Edits to a nanobody designed against a MaoC-like domain-containing protein

The target was a MaoC-like domain-containing protein from Bacillales.

Target sequence, possibly a single domain: MKYHEIMIDEKFKSASYTVTKEEIMEFASQFDPQYMHIDEEKAKQSMFKGIIASGLHTLCISFKLWTDMNILGEDIIAGTGVNNLKFTKPVYPEDTLYVTAEVIKKTDKTKSGEVTLLLTSYNYDDIQVLQAEISALVSK

Starting nanobody, numbered sequentially along the chain: EVQLQASGGGLVQAGGSLRLSCAASRSISDFLIMGWYRQAPGKQRELVASINYNGYKNYPDSVKGRFAISRDNAENTVYLQMNSLKPEDTAVYYCNTLDADLEEFWGQGTQVTVSS

This is the structural model for those sequences.
Amino acid sequence: MKYHEIMIDEKFKSASYTVTKEEIMEFASQFDPQYMHIDEEKAKQSMFKGIIASGLHTLCISFKLWTDMNILGEDIIAGTGVNNLKFTKPVYPEDTLYVTAEVIKKTDKTKSGEVTLLLTSYNYDDIQVLQAEISALVSK
Amino acid sequence: EVQLQASGGGLVQAGGSLRLSCAASRSISDFLIMGWYRQAPGKQRELVASINYNGYKNYPDSVKGRFAISRDNAENTVYLQMNSLKPEDTAVYYCNTLDADLEEFWGQGTQVTVSS
Repeated sequence: MKYHEIMIDEKFKSASYTVTKEEIMEFASQFDPQYMHIDEEKAKQSMFKGIIASGLHTLCISFKLWTDMNILGEDIIAGTGVNNLKFTKPVYPEDTLYVTAEVIKKTDKTKSGEVTLLLTSYNYDDIQVLQAEISALVSK
Repeated sequence: EVQLQASGGGLVQAGGSLRLSCAASRSISDFLIMGWYRQAPGKQRELVASINYNGYKNYPDSVKGRFAISRDNAENTVYLQMNSLKPEDTAVYYCNTLDADLEEFWGQGTQVTVSS
């Protein structure tokens, strides 16, 4: 979709993604090596009672689910920001996630426009686990 | 302000079974995860079972295949079925919950004693 084809309040819903314990621990070992993400025995003793995903991993999954919808397609020029990122609930192994994206802001520019979407990630019980405002420059 | 009431402990011979109950003062559908811990004299408290809101369960190897956690949302109760009990399972058992605001709640302990 080009900048002028995108309307405020448009909503999109993704397919689903099931996260495994193996990929949680692999991601966190590289990018967020906190004990609740990589150490099963310490995670079991914690209030989480087991391994949970890094919030950064949930963000990566959420971007993948958004990108896979191919709404902007090749009309995307560049990502411009992630703002007001919140990790609202833990994500456990075998949780199935999906996202919604809602167009909340458009800023007209000379040769392009910036679009801001409210990205919200849910588990399959429709419990919100993440929310962020994502923005991108889009071709006219 | 969650109250958890654990019950069902007692004295049992080795090889026997017990079922622990943890009744909550509010809907257990509001909890992210619920679990059972135990503490024997002179030992650290250890997790023996957990169940999250999606039904994902976790057990340490020491009880796997012998213990089973379950929940009944209508009764606001979490159960621990303990089979093939051993003297090493003798401990005070505590139920514990984590709610959506990441607040942790503990029940009072119930004594389990397994005689040889």

All structures and binding outcomes described here were computed rather than measured.

Candidate 1, p.Gly35Asp/p.Asn52Arg/p.Asn54Tyr/p.Leu98Tyr, was far less likely to bind, by the model, than the starting design, which remained the parent (the best design so far). In the parent, CDR2 Asn54 hydrogen-bonded to target Asp95 and CDR3 Leu98 lay against target Met47 and Phe48, while Gly35 and Asn52 only grazed the target. The candidate could not be placed reliably. All four residues had grown, so crowding was plausible, but no single edit could be blamed.

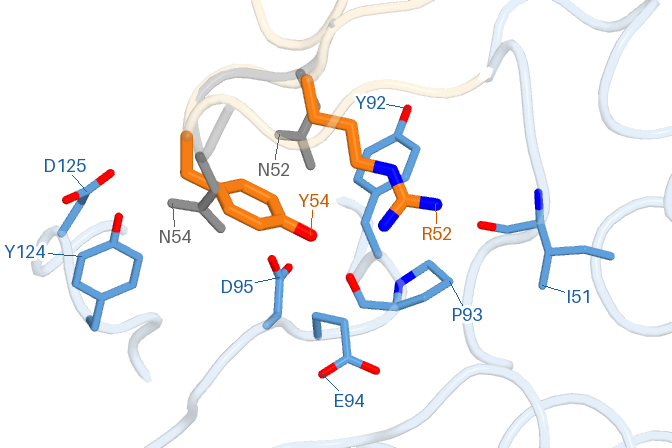
Edits p.Asn54Tyr and p.Asn52Arg overlaid on the parent's pose near target Tyr92 and Asp95, with old side chains gray, new ones orange and target residues blue. These views use one predicted model apiece and draw its polar contacts as dashes; the text counts only contacts that most of the models share.

In candidate 2, p.Leu32Phe/p.Asn52Thr/p.Asn58Thr/p.Ala100Gly, predicted binding was greatly reduced, and the parent was kept. Binder Leu32, Asn58 and Ala100 had rested against target Pro90, Lys44 and Lys89, respectively. No dependable complex emerged after the edits. A bulkier ring in CDR1 or a flexible glycine in CDR3 might have disturbed the fit, although their effects were not separated.

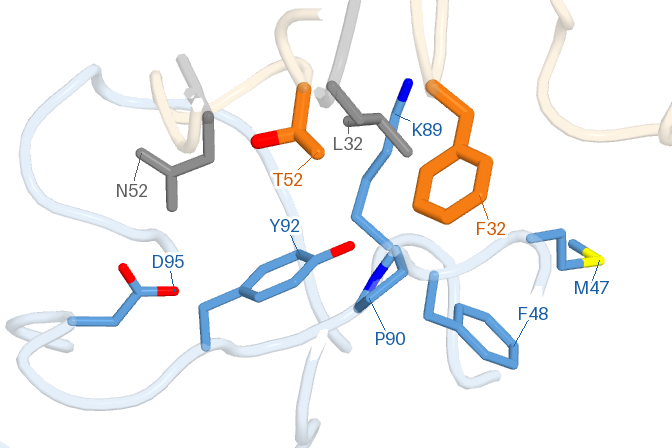
Edits p.Leu32Phe and p.Asn52Thr near target Pro90, Tyr92 and Asp95.

Candidate 3 carried p.Glu104Leu alone, which was predicted to be very harmful and was discarded. The CDR3 glutamate had touched target Met47. Leucine would ordinarily suit a methionine neighbor, yet the model found no convincing binding arrangement. The loss suggested a role for the glutamate's charge or polarity that this contact did not reveal.

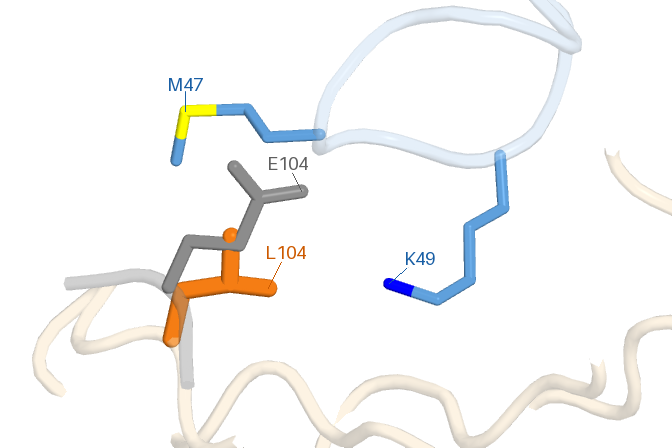
Edit p.Glu104Leu beside target Met47 and Lys49.

The edit in candidate 4, p.Asn54Trp, was predicted to diminish binding sharply and was also dropped. It replaced the small CDR2 amide that hydrogen-bonded to target Asp95 with a large indole, leaving the nanobody's placement uncertain. The position appeared to need a compact polar group, consistent with the result for the Tyr54-containing candidate 1.

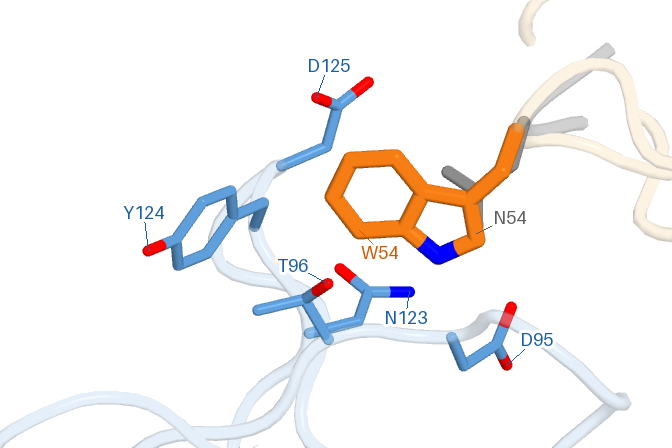
Edit p.Asn54Trp near target Asp95, Asn123 and Asp125.

For candidate 5, p.Ser50Glu/p.Asn54Phe/p.Leu98Ile/p.Ala100Asp, predicted binding fell steeply, and the parent stood. Binder Ser50 had hydrogen-bonded to the backbone of target Lys49, and Asn54 to target Asp95. Phenylalanine could not supply the latter bond, and glutamate may have been too long for the serine's site. With two CDR3 edits as well and no trustworthy structure, the cause remained open.

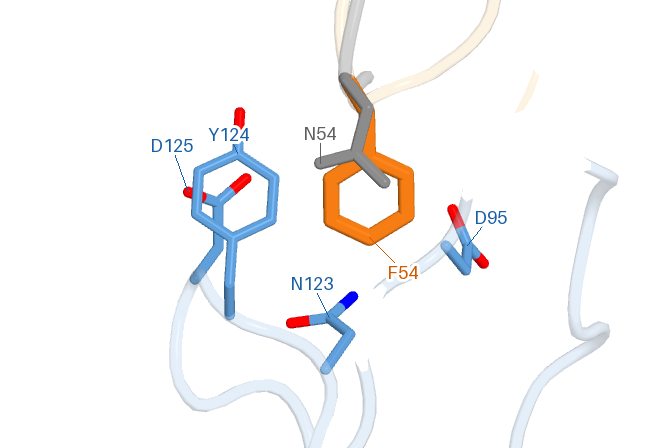
Edit p.Asn54Phe overlaid on the parent's pose near target Asp95 and Tyr124.

Candidate 6, p.Asn52Thr/p.Tyr53His/p.Asn58Thr/p.Ala100Leu, was more likely to bind, by the model, and became the parent. In CDR2, Thr52 settled against target Tyr92, which asparagine had only brushed. His53 kept a hydrogen bond to target Asp95 and exchanged the one to Asn123 for one to Asp125, while Thr58 stayed against target Lys44. In CDR3, Leu100 reached target Ile127 and hydrogen-bonded through its backbone to target Lys89.

Added nonpolar contact and a polar partner for both aspartates may have contributed, but no edit was isolated. Both threonines had also appeared in candidate 2, so neither was prohibitive in itself.

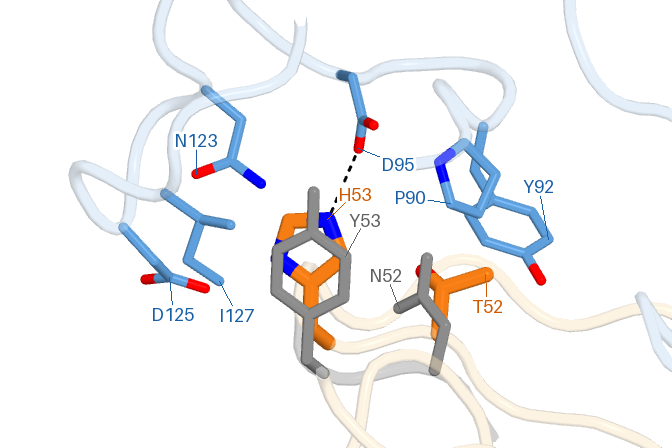
Edits p.Tyr53His and p.Asn52Thr near target Tyr92, Asp95 and Asp125.

Candidate 7 introduced p.His53Asp, which was predicted to be harmful and was not retained. The new aspartate formed a salt bridge with target Lys89, and binder Leu100 gained packing against that lysine. However, the histidine's hydrogen bonds gave way to a negative charge close to target Asp95 and Asp125. Repulsion from this acidic patch probably outweighed the gains.

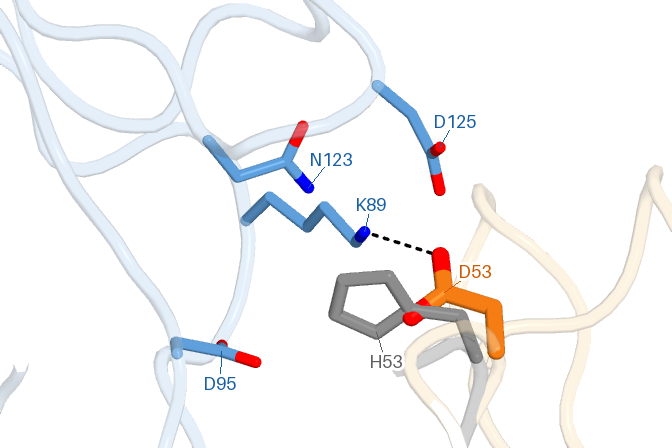
Edit p.His53Asp among target Lys89, Asp95 and Asp125.

With p.Tyr56Val, candidate 8 had reduced predicted binding, so the tyrosine stayed. Its ring, in CDR2, had covered target Pro93 and Glu94, whereas valine reached only Glu94. Aromatic rings often stack favorably on proline, and losing that contact was a likely explanation.

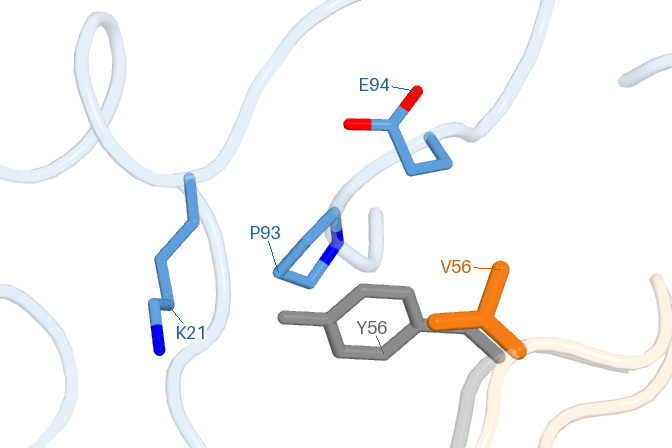
Edit p.Tyr56Val beside target Pro93 and Glu94.

Candidate 9, p.Thr58Lys, was much less likely to bind, by the model, and was set aside. The CDR2 threonine had sat against target Lys44. A long, positively charged replacement could have repelled that lysine, although there was no reliable structure to confirm this.

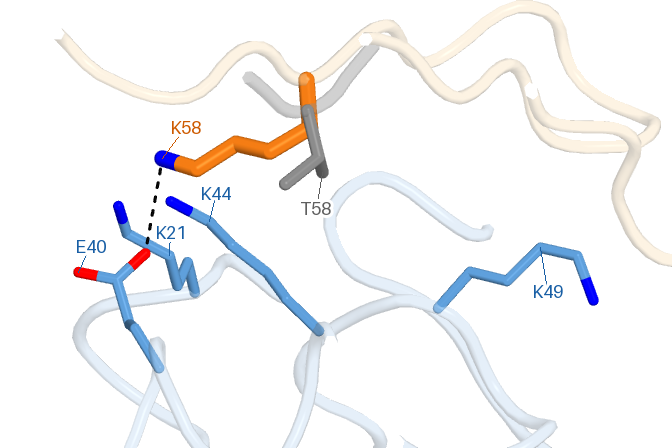
Edit p.Thr58Lys near target Lys21, Lys44 and Lys49.

The edits of candidate 10, p.Ile33Leu/p.Leu100Ile, were predicted to diminish binding greatly, leaving the parent in place. CDR1 Ile33 had contacted target Lys49 and Tyr92, and CDR3 Leu100 had engaged target Lys89 and Ile127. The edits merely moved a branch point in each side chain, yet the model no longer settled on a complex. Shape, beyond hydrophobicity, seemed to matter at one or both sites.

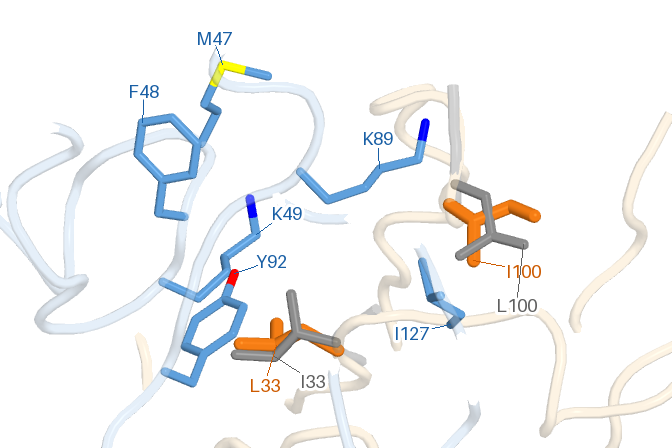
Edits p.Ile33Leu and p.Leu100Ile with target Lys49, Lys89, Tyr92 and Ile127.

In candidate 11, p.Asp30Ser/p.His53Arg, predicted binding was improved, and both edits passed into the parent. Arg53 traded the histidine's hydrogen bonds for a salt bridge with target Asp125 and packing against that residue and Ile127. A long cationic side chain plausibly suited an acid with a nonpolar neighbor. CDR1 position 30 made no persistent target contact before or after, but removing its negative charge could also have contributed.

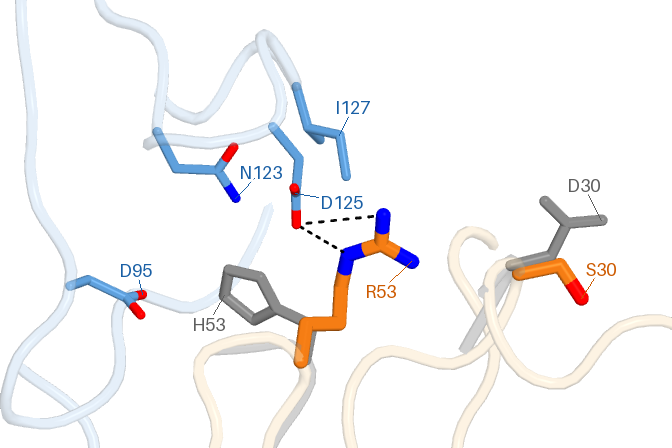
Edits p.His53Arg and p.Asp30Ser, shown with target Asp95, Asp125 and Ile127.

Candidate 12 combined p.Leu32Phe/p.Leu102Tyr, a pair predicted to be harmful and not carried forward. The two leucines, in CDR1 and CDR3, had both touched target Pro90. The aromatic replacements kept that contact and added target Lys89, which also gained a salbridge with binder Asp101. These richer contacts did not explain the decline.

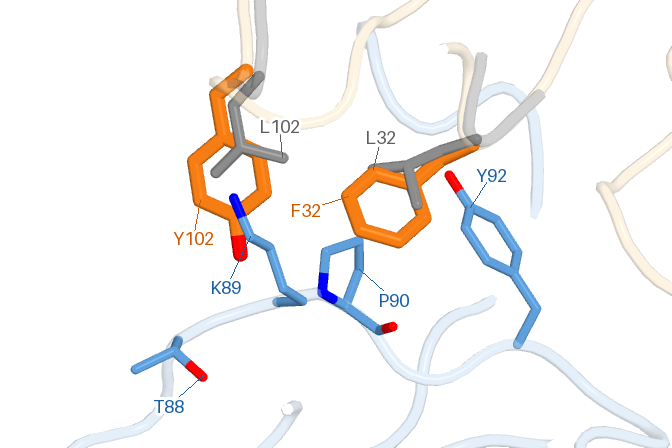
Edits p.Leu102Tyr and p.Leu32Phe around target Lys89 and Pro90.

Candidate 13, p.Arg53Tyr/p.Thr58Asn, was less likely to bind, by the model, and the parent was unchanged. Both edits restored starting residues. Tyr53 hydrogen-bonded to target Asp95 and Asn123 but lacked the salt bridge to Asp125, and Asn58 only skimmed target Lys44, where threonine had packed. Either loss could have accounted for the result.

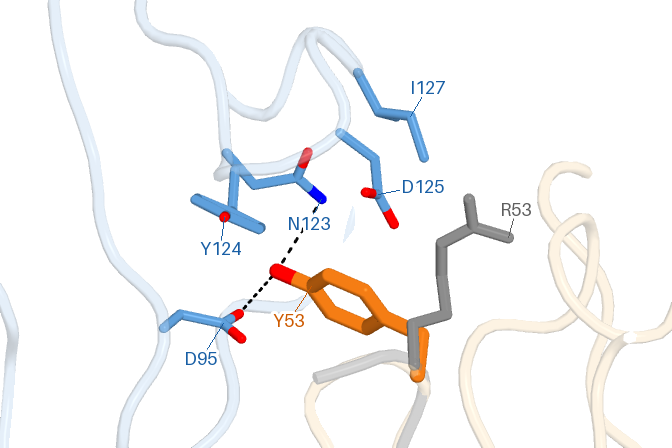
Edit p.Arg53Tyr near target Asp95, Asn123 and Asp125.

For candidate 14, p.Ile33Tyr/p.Thr97Tyr/p.Leu98Met/p.Leu102Trp, predicted binding was severely reduced, and no edit was kept. Binder Ile33, Leu98 and Leu102 had formed an aliphatic surface against the target loops bearing Met47 to Lys49 and Pro90 to Tyr92, while Thr97 made only marginal contact. Three new aromatic side chains may have overfilled this region, but the candidate's position was too uncertain to tell.

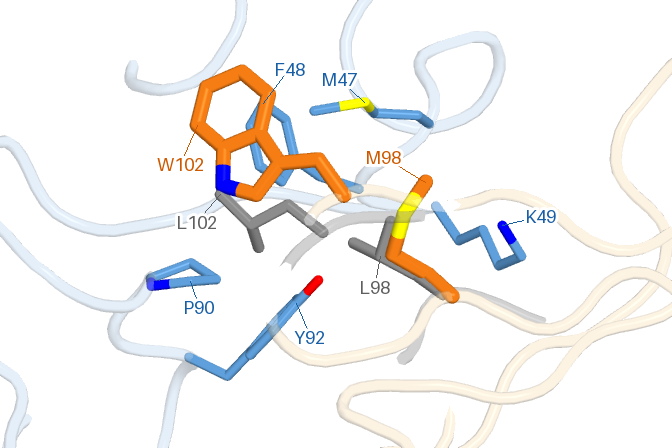
Edits p.Leu102Trp and p.Leu98Met overlaid on the parent's pose near target Met47, Phe48 and Pro90.

The single edit in candidate 15, p.Ile33Val, was predicted to boost binding and was adopted into the parent. Valine preserved the CDR1 contacts with target Lys49 and Tyr92, while binder Asn54 lost a hydrogen bond to the backbone of target Glu94, so the contacts did not account for the gain. A smaller side chain that kept isoleucine's beta branch may have fitted more easily. The leucine and tyrosine results agreed with this reading, though neither had been tried alone.

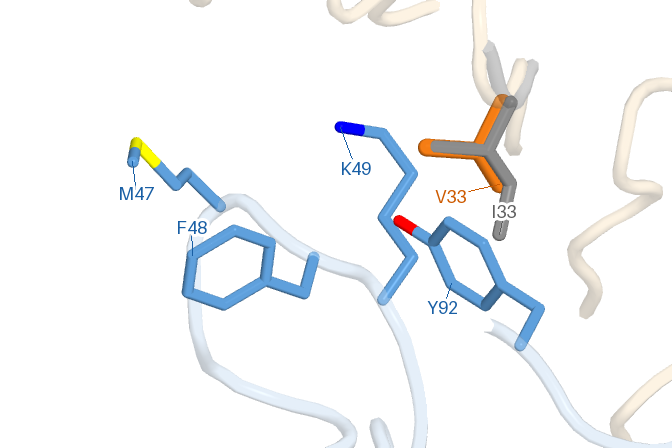
Edit p.Ile33Val beside target Lys49 and Tyr92.

Candidate 16, p.Ser50Glu/p.Tyr56His/p.Thr58Gln/p.Tyr59His, was far less likely to bind, by the model, and did not replace the parent. This CDR2 stretch had held target Lys49 through Ser50, target Pro93 and Glu94 through Tyr56, and target Lys44 through Thr58 and the Tyr59 backbone. No credible complex was obtained. Glu50 had also accompanied a large predicted loss in candidate 5, making it suspect without establishing it as the cause.

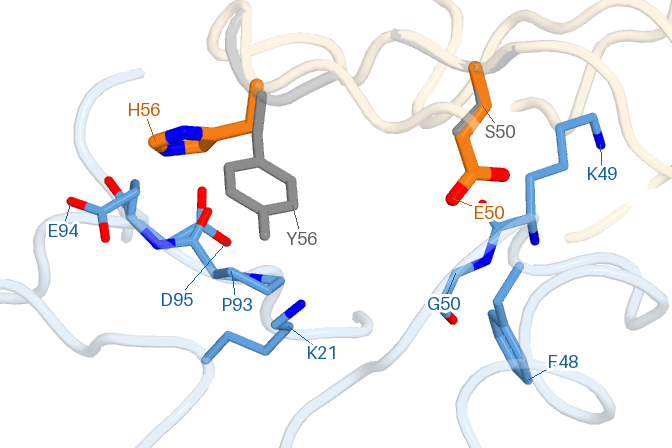
Edits p.Tyr56His and p.Ser50Glu overlaid on the parent's pose near target Lys49, Pro93 and Glu94.

The best design overall was candidate 15, which differed from the start by p.Asp30Ser/p.Ile33Val/p.Asn52Thr/p.Tyr53Arg/p.Asn58Thr/p.Ala100Leu. Its predicted binding was greatly improved over the starting design, and its interface was modelled with moderate confidence.

Final sequence: EVQLQASGGGLVQAGGSLRLSCAASRSISSFLVMGWYRQAPGKQRELVASITRNGYKTYPDSVKGRFAISRDNAENTVYLQMNSLKPEDTAVYYCNTLDLDLEEFWGQGTQVTVSS

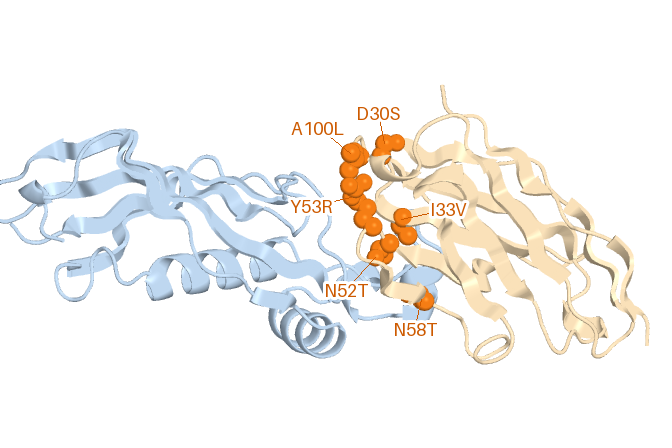
The whole final complex, with the target pale blue, the binder pale orange and side chains that differ from the start as orange spheres.

Taken together, the predictions favored a binder that met the target's acidic patch with positive or polar groups: arginine at 53 for target Asp125 and nearby Ile127, and a compact asparagine at 54 for target Asp95 and the Pro93 backbone. They favored an aromatic tyrosine at 56 over target Pro93, and small beta-branched residues elsewhere, with Val33 and Thr52 against target Tyr92 and Thr58 against target Lys44. Leucines supplied further nonpolar contact, at 32 and 102 with target Pro90, at 98 with target Met47 and Phe48, and at 100 with target Ile127. Target Lys49 was surrounded by binder Val33, framework Tyr37 and Leu47, the hydrogen-bonding Ser50 and Asn96, and Glu104, which formed a salt bridge with it in the final model.

On the evidence of single edits, the predictions disfavored an acid at binder position 53, a bulky aromatic at 54, a short aliphatic residue at 56, lysine at 58 and leucine in place of the glutamate at 104. Less directly, combined edits argued against glutamate at 50 and against enlarging the aliphatic residues of CDR1 and CDR3 into aromatics. The model preferred matched charge and closely fitting side chains to added bulk.